Interviewer: The binder covers a stretch of strands and neighbouring loops and helices on a Bacteroidota membrane protein, possibly just one domain of it.

The target sequence is MILIPNNKINSSTIINSSYGDTSTCAFVEVGVAYTVNLDRAIEVMRDEIMKHPLLIDHRTEEDKKKGFPEVIIRVINLGDSAITLRAWAWASSAATAYSMKCDLLKSVKERFDAENIEIPYPYLNVVNA

The starting minibinder is MSESERIYDRFMAIAAQPDPDLDALKRLVEEHQDLMERDGYPPEANALGIRMVRLFMRLMMAQ

In silico complex, binder last:
Amino acid sequence: MILIPNNKINSSTIINSSYGDTSTCAFVEVGVAYTVNLDRAIEVMRDEIMKHPLLIDHRTEEDKKKGFPEVIIRVINLGDSAITLRAWAWASSAATAYSMKCDLLKSVKERFDAENIEIPYPYLNVVNA
Amino acid sequence: MSESERIYDRFMAIAAQPDPDLDALKRLVEEHQDLMERDGYPPEANALGIRMVRLFMRLMMAQ
């Protein structure tokens, strides 16, 4: 490999020196109604994400020994209209992470519909009127 | 110092505490992710993001 110092070559050199893990974590979020069983919603969401072909297992051997799930899902916010669930889903690159996120937003929504897990509409505060 | 590096330094300072504030770490991870989406995941900044997300997830799972 021939390396020549300039902006293009420096970018190539920086890429080589940072070459290694290009993995990118997709943040896949869905809101559920306050009446939803959260443990069930989380497990249904995980099952759906685990099917995606672009998902990679980013766990170390130590993580696996500790029993960490491949896809971590948590409640991250109790919002005005919805409880927000976020899944951390790893892909091999930024482009594949974005593609996977788009796919999963659609497929998780469709799976929640099939499982009768309510995704609420935005709430308008009509009490103030 | 880059915006990504400033977020990383702040994250690492909080993460090094004996009982780190996980909500603060979460917000810094989110801030950095917004930066990555804005800037198209520059390699050096993305490497810092991977380190933060990995450490955050381990801290979260240790609860």
């Amino acid at each position: 490999m021939i390396l020549i110092p300039n902006n293009k070559i420096n970018s190539s050199t920086i890429i080589n020196s940072s070459y290694g893990d290009t993995s990118t974590c997709a943040f896949v979020e869905v809101g559920v109604a306050y009446t939803v069983n959260l443990d069930r919603a989380i497990e249904v969401m995980r099952d759906e994400i685990m099917k995606h072909p672009l998902l990679i297992d980013h766990r170390t051997e130590e993580d696996k020994k500790k029993g960490f799930p491949e896809v971590i899902i948590r409640v991250i916010n109790l919002g005005d209209s919805a409880i927000t669930l976020r899944a951390w889903a790893w892909a091999s690159s930024a482009a594949t992470a974005y593609s996977m996120k788009c796919d999963l937003l659609k497929s998780v929504k469709e799976r929640f519909d099939a499982e009768n897990i309510e995704i609420p509409y935005p709430y308008l505060n009509v009490v103030n009127a | 110092m880059s915006e990504s590096e400033r977020i990383y330094d702040r994250f690492m300072a909080i993460a090094a505490q004996p009982d780190p504030d996980l909500d603060a770490l979460k917000r810094l991870v989110e801030e950095h992710q917004d930066l990555m989406e804005r800037d198209g995941y520059p390699p050096e900044a993305n490497a810092l993001g991977i380190r933060m997300v990995r450490l955050f997830m381990r801290l979260m799972m240790a609860q």

What lies on that surface?

Designer: The target's strands display the aromatic residues F27, W88 and W90, with charged groups such as R86, D63 and K101 around them. The binder meets them mainly with its second and third helices. All structures and binding effects here are computed, so they may be mistaken.

Interviewer: Binder Y41 sits in a loop and rests against target T24 and A94. Will the target be bound less tightly after Y41T?

Designer: Yes, far less tightly in the prediction, which no longer places the binder with any confidence. Threonine is probably too short to span the gap that the tyrosine ring fills.

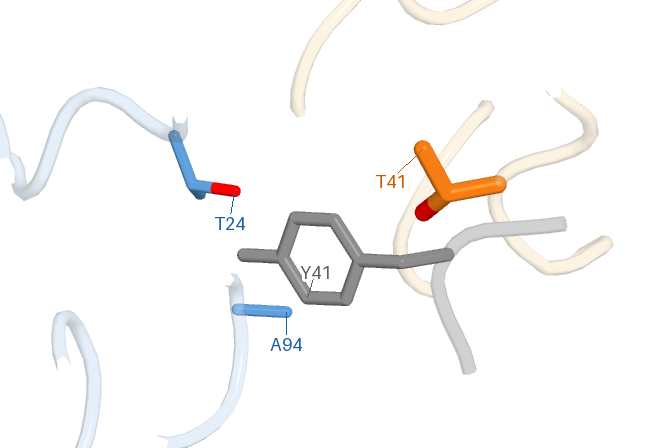
Y41T beside target T24 and A94, with the old side chain gray, the new one orange and target residues blue. Throughout, dashed lines are the polar contacts of just the one model drawn; only those that persist from model to model count as bonds in the text.

Interviewer: E30, on the binder's second helix, lies against target R86 and forms a salt bridge with it. Following E30Q, how does the variant compare with the working design, the best so far?

Designer: It is predicted to bind worse. Glutamine still hydrogen-bonds to R86, and binder R54 gains a bond to the backbone of target H58. A neutral amide is apparently a poor substitute for a negative charge opposite this arginine.

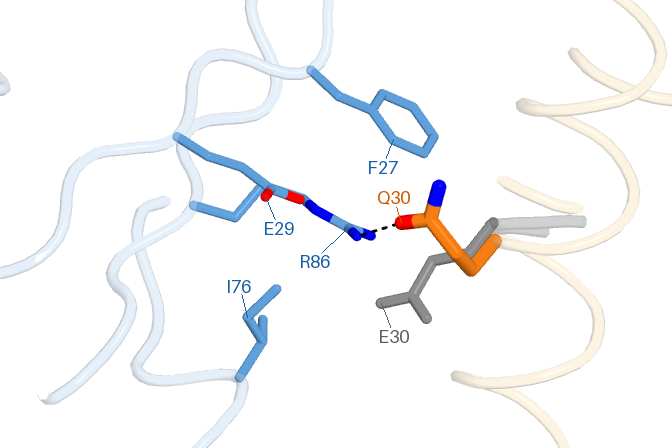
E30Q with target F27, E29, I76 and R86.

Interviewer: On the third helix, binder I50 touches target S23 and W90. Is the I50V variant a poorer binder?

Designer: No, it is modelled as a better one, and becomes the working design. Valine keeps W90 and gives up S23. Binder R54 gains a salt bridge to target D63 and a hydrogen bond to the H58 backbone, while binder V53 loses target C25. The benefit may come from that resettling of the neighbours more than from valine itself.

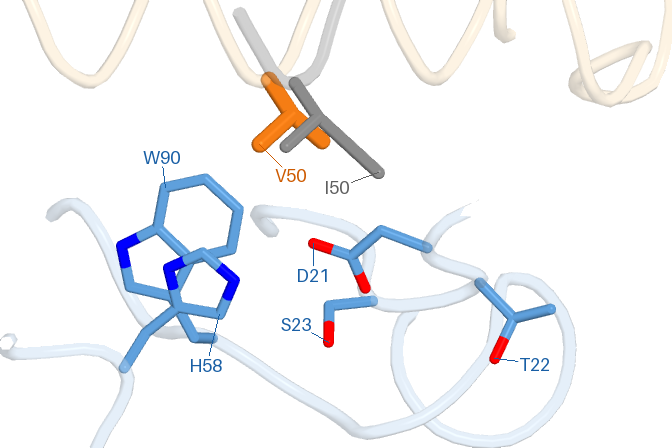
I50V with target D21, T22, S23, H58 and W90.

Interviewer: Binder R54 now has that salt bridge to D63, hydrogen-bonds to H58, and leans on H58 and W90. What's R54H likely to do to binding?

Designer: Diminish it, by the prediction. Histidine only grazes H58 and W90, and the polar links disappear. Being shorter and mostly uncharged, it probably cannot serve the target's aspartate as arginine does.

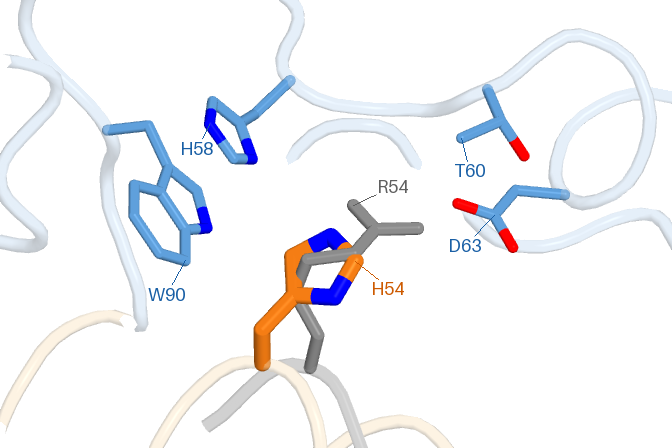
R54H with target H58, T60, D63 and W90.

Interviewer: Starting from the same arginine and its contacts, does R54K give better affinity than the working design has?

Designer: No, the predicted affinity is about equal, and arginine stays. Lysine reproduces the hydrogen bonds to H58, the packing on H58 and W90, and the salt bridge to D63. That suggests a long, flexible side chain with a positive tip is enough here.

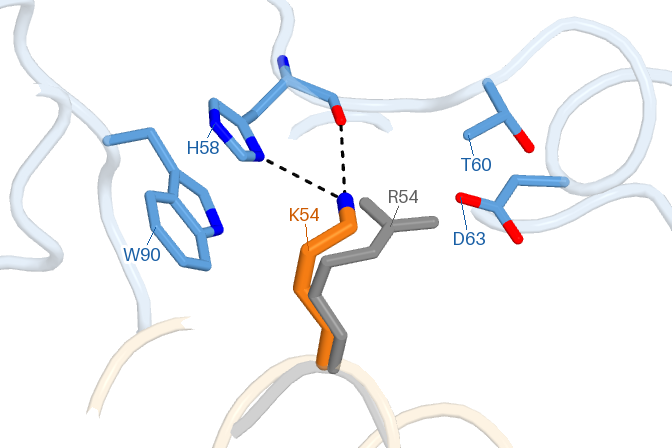
R54K with target H58, T60, D63 and W90.

Interviewer: Binder K26, on the second helix, only brushes target I76 and R86 in the working design. Will the target be bound less tightly after K26F?

Designer: Yes, the computed binding is much weaker, and no reliable arrangement of the complex emerges. The lysine's light contacts don't explain so large a loss. A rigid ring may simply not fit where a flexible chain does.

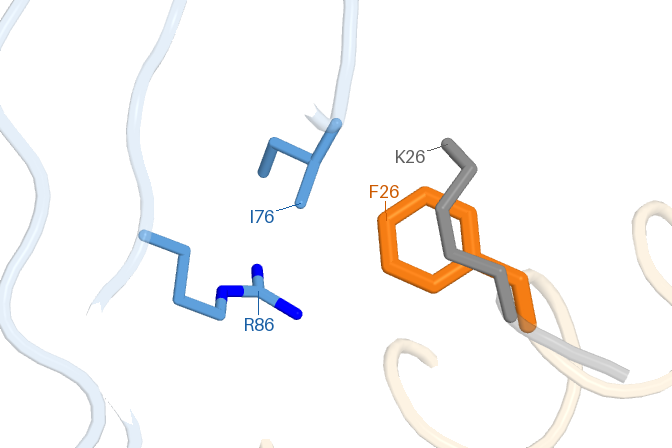
K26F with target I76 and R86.

Interviewer: Back to binder R54, which engages target H58, D63 and W90. How does an R54F variant compare with the working design?

Designer: It is expected to bind worse. Phenylalanine trades those partners for target T60. Elsewhere, binder N46 gains a hydrogen bond to target T24 and V53 regains C25, but binder F56 slips off target W88. As with histidine, a ring seems unable to replace a long, positively charged chain.

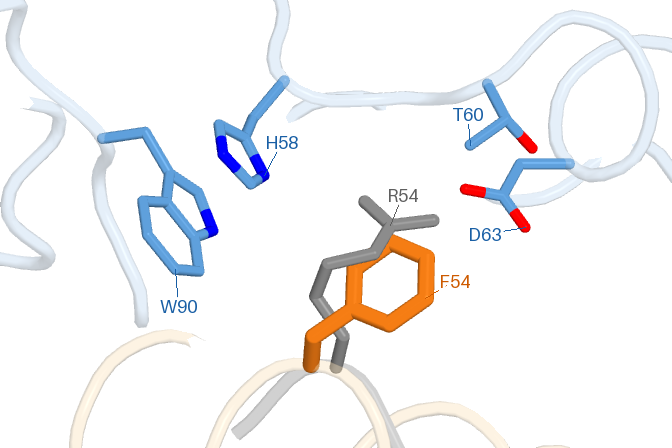
R54F with target H58, T60, D63 and W90.

Interviewer: Take K26 again, with its faint touch on I76 and R86. Is the K26P variant a poorer binder?

Designer: Yes, it is predicted to be poorer. Proline makes no lasting contact with the target, and binder F56 loses W88. Proline can disturb a helix and has little reach. With phenylalanine also disfavored, lysine's flexibility or polar tip may matter; in the starting design, K26 hydrogen-bonds to the backbone of I76.

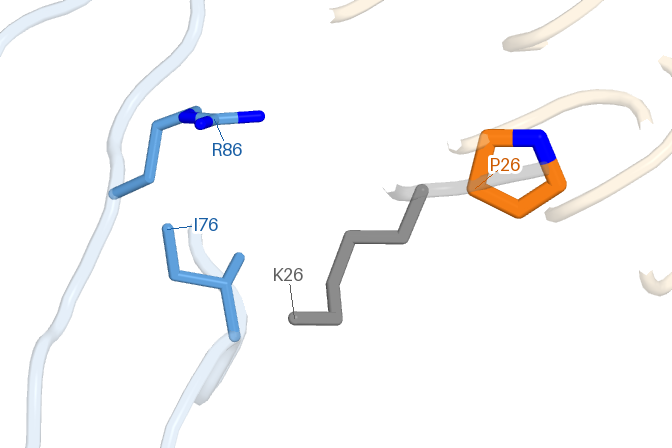
K26P with target I76 and R86.

Interviewer: F56 itself is on the binder's third helix, set against target W88. What's F56V likely to do to binding?

Designer: The modelling says it likely diminishes it. Valine has no consistent contact with the target. Binder V53 picks up C25 and M57 picks up W90, but that evidently does not compensate. Valine is probably too small to reach the tryptophan.

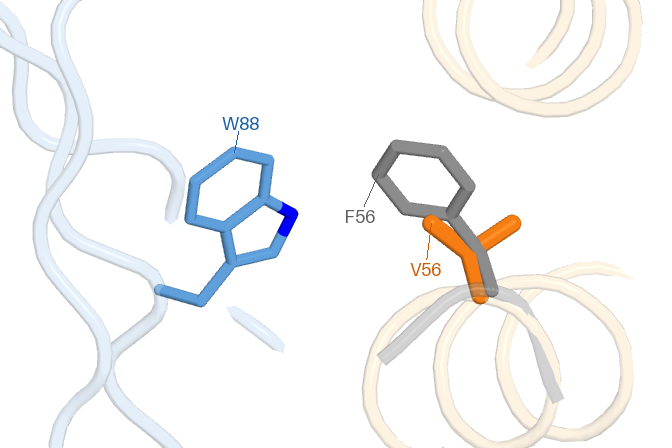
F56V with target W88.

Interviewer: Leucine is larger than valine. With F56L replacing that same ring on W88, is the affinity better than the working design's?

Designer: No, the computed affinity is poorer. Leucine also fails to hold a target contact. The same gains appear at V53 and M57, while binder E37 loses its salt bridge to target K101 and binder M60 loses its packing on target R74. Both variants suggest that W88 needs the reach and flat face of an aromatic partner here.

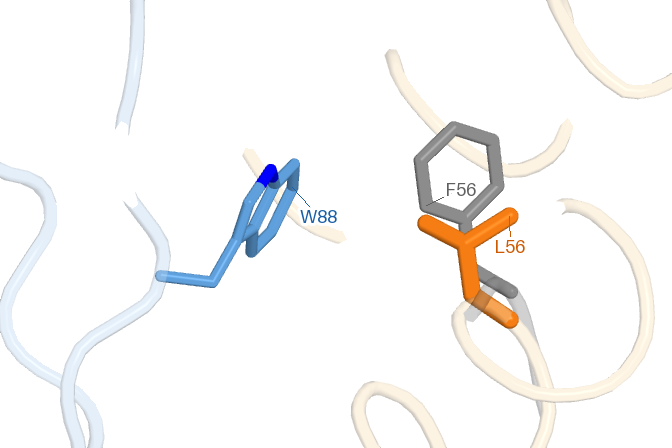
F56L with target W88.

Interviewer: One turn along, binder M60 lies against target R74 and W88, and its backbone hydrogen-bonds to R74. Will the target be bound less tightly after M60N?

Designer: Yes, far less tightly according to the model, which cannot settle on a trustworthy bound position. Methionine can cover both the tryptophan ring and the nonpolar stem of the arginine. A short, polar asparagine presumably does neither.

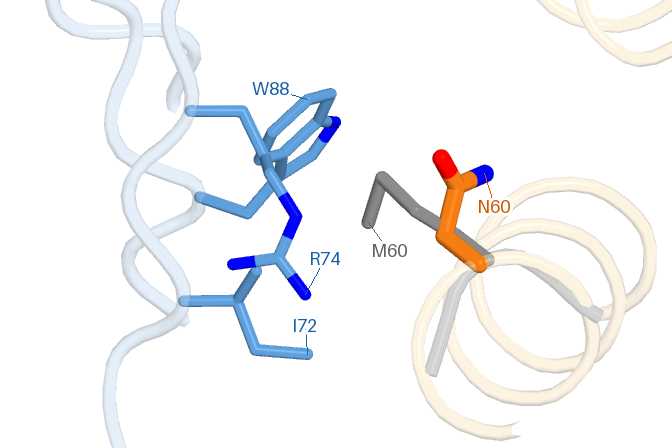
M60N with target I72, R74 and W88.

Interviewer: Binder V53, also on the third helix, contacts target F27 and W90. Following V53I, how does binding compare?

Designer: It is predicted to be better, so the working design now carries I50V and V53I. Isoleucine keeps both aromatic partners and adds target C25. Its extra carbon probably fills a little spare room in this hydrophobic patch.

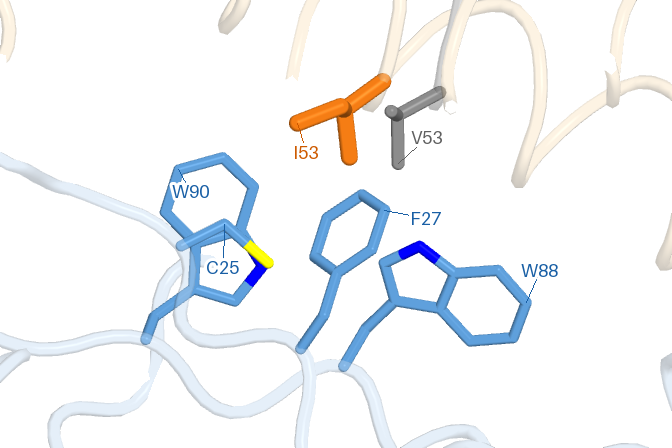
V53I with target C25, F27, W88 and W90.

Interviewer: With I53 in place, binder V50 touches just W90. Is V50I, which restores the original residue, a poorer binder?

Designer: No, the two are equivalent in the prediction, and valine stays. Isoleucine keeps W90 and adds target D21 and S23, but nonpolar contact with those polar loop residues may be worth little. Valine's earlier advantage seems to depend on its neighbours.

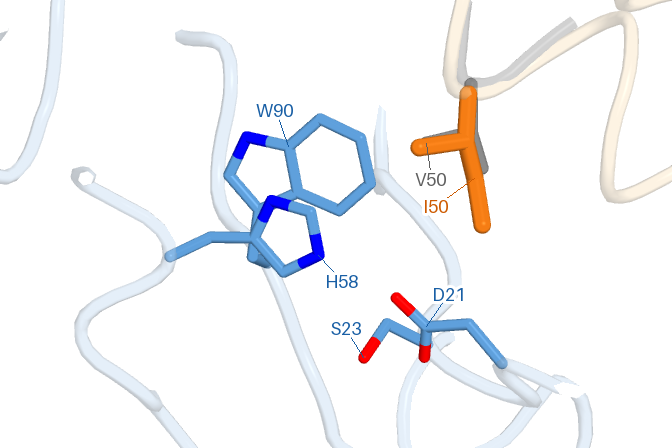
V50I with target D21, S23, H58 and W90.

Interviewer: Binder M57 sits in the third helix against target I72 and W88. What's M57L likely to do to binding?

Designer: Likely enhance it, going by the prediction, and the mutation joins the working design. Leucine touches the same two residues, so the contacts alone don't explain the gain. It is less flexible than methionine and well suited to helices, so it may fill the space at a lower cost in lost motion.

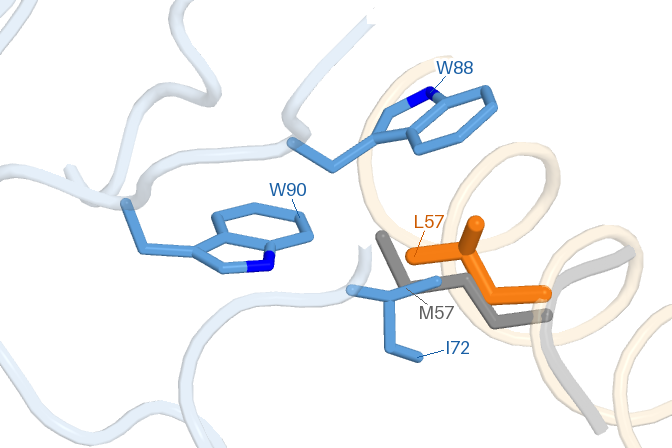
M57L with target I72, W88 and W90.

Interviewer: Binder V50 still rests on W90. Now that L57 is present, does V50I give better affinity?

Designer: No, the modelled affinity is again about equal, and valine is kept. Isoleucine once more adds D21 and S23. Binder M60 gains a backbone hydrogen bond to R74, while E37 loses its salt bridge to K101. With I53 nearby, either branched residue appears to cover W90 adequately.

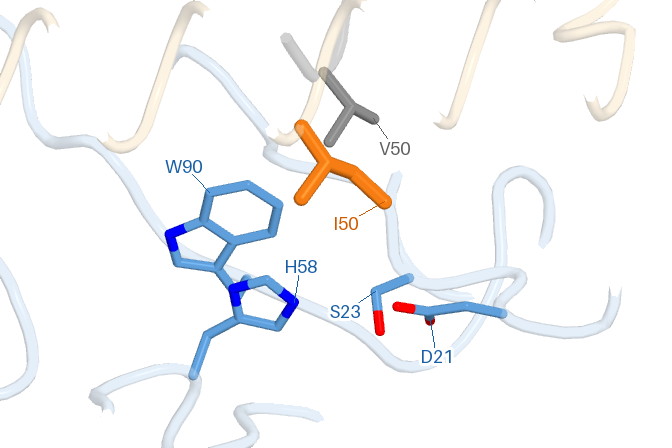
V50I in the design carrying L57, with target D21, S23, H58 and W90.

Interviewer: Binder M61, near the end of the third helix, nestles against target F68 and I72. Will the target be bound less tightly after M61A?

Designer: Yes, weaker binding is predicted, so methionine stays. Alanine keeps F68 but loses I72. Binder M60 gains its backbone bond to R74, but Q33 loses a hydrogen bond to the C25 backbone and E37 loses K101. A lone methyl group probably leaves this hydrophobic loop underfilled.

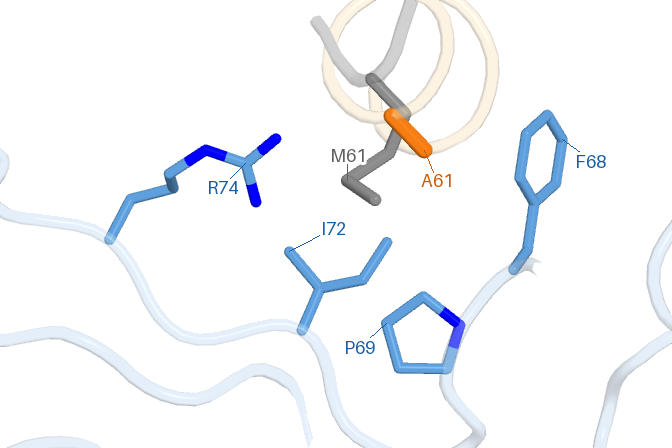
M61A with target F68, P69, I72 and R74.

Interviewer: Which design comes out best overall?

Designer: The one carrying I50V, V53I and M57L. It is predicted to bind far better than the starting design, with a confidently modelled interface.

Its sequence is MSESERIYDRFMAIAAQPDPDLDALKRLVEEHQDLMERDGYPPEANALGVRMIRLFLRLMMAQ

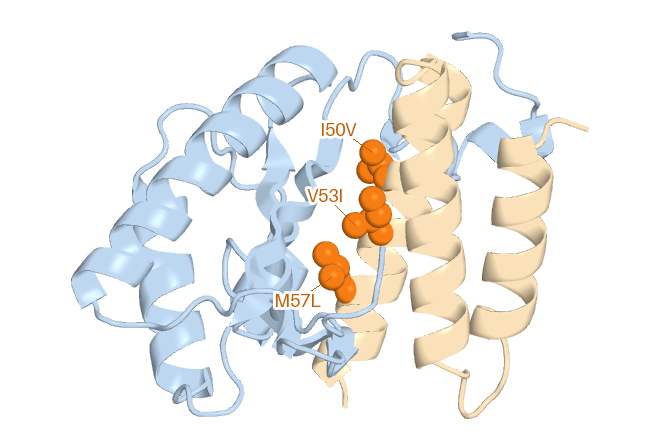
The final complex, with the target pale blue, the binder pale orange and the side chains that differ from the start as orange spheres.

Interviewer: So what does this target want from a binder?

Designer: The predictions favor a closely fitted hydrophobic face on the third helix. That means valine or isoleucine at binder position 50 against W90, isoleucine at 53 across C25, F27 and W90, and leucine at 57 against I72 and W88. They also favor an aromatic ring at 56 for W88, and long nonpolar chains at 60, over R74 and W88, and at 61, against F68 and I72.

Around that face, they favor tyrosine at binder position 41 for T24 and A94, a negative charge at 30 opposite R86, and lysine at 26 near I76. Position 54 does best with arginine or lysine, although in the final model its arginine only packs against H58 and W90, without the D63 salt bridge.

The changes to avoid, on these predictions, are smaller side chains at 41, 56, 60 or 61, a neutral amide at 30, rings at 54, and phenylalanine or proline at 26.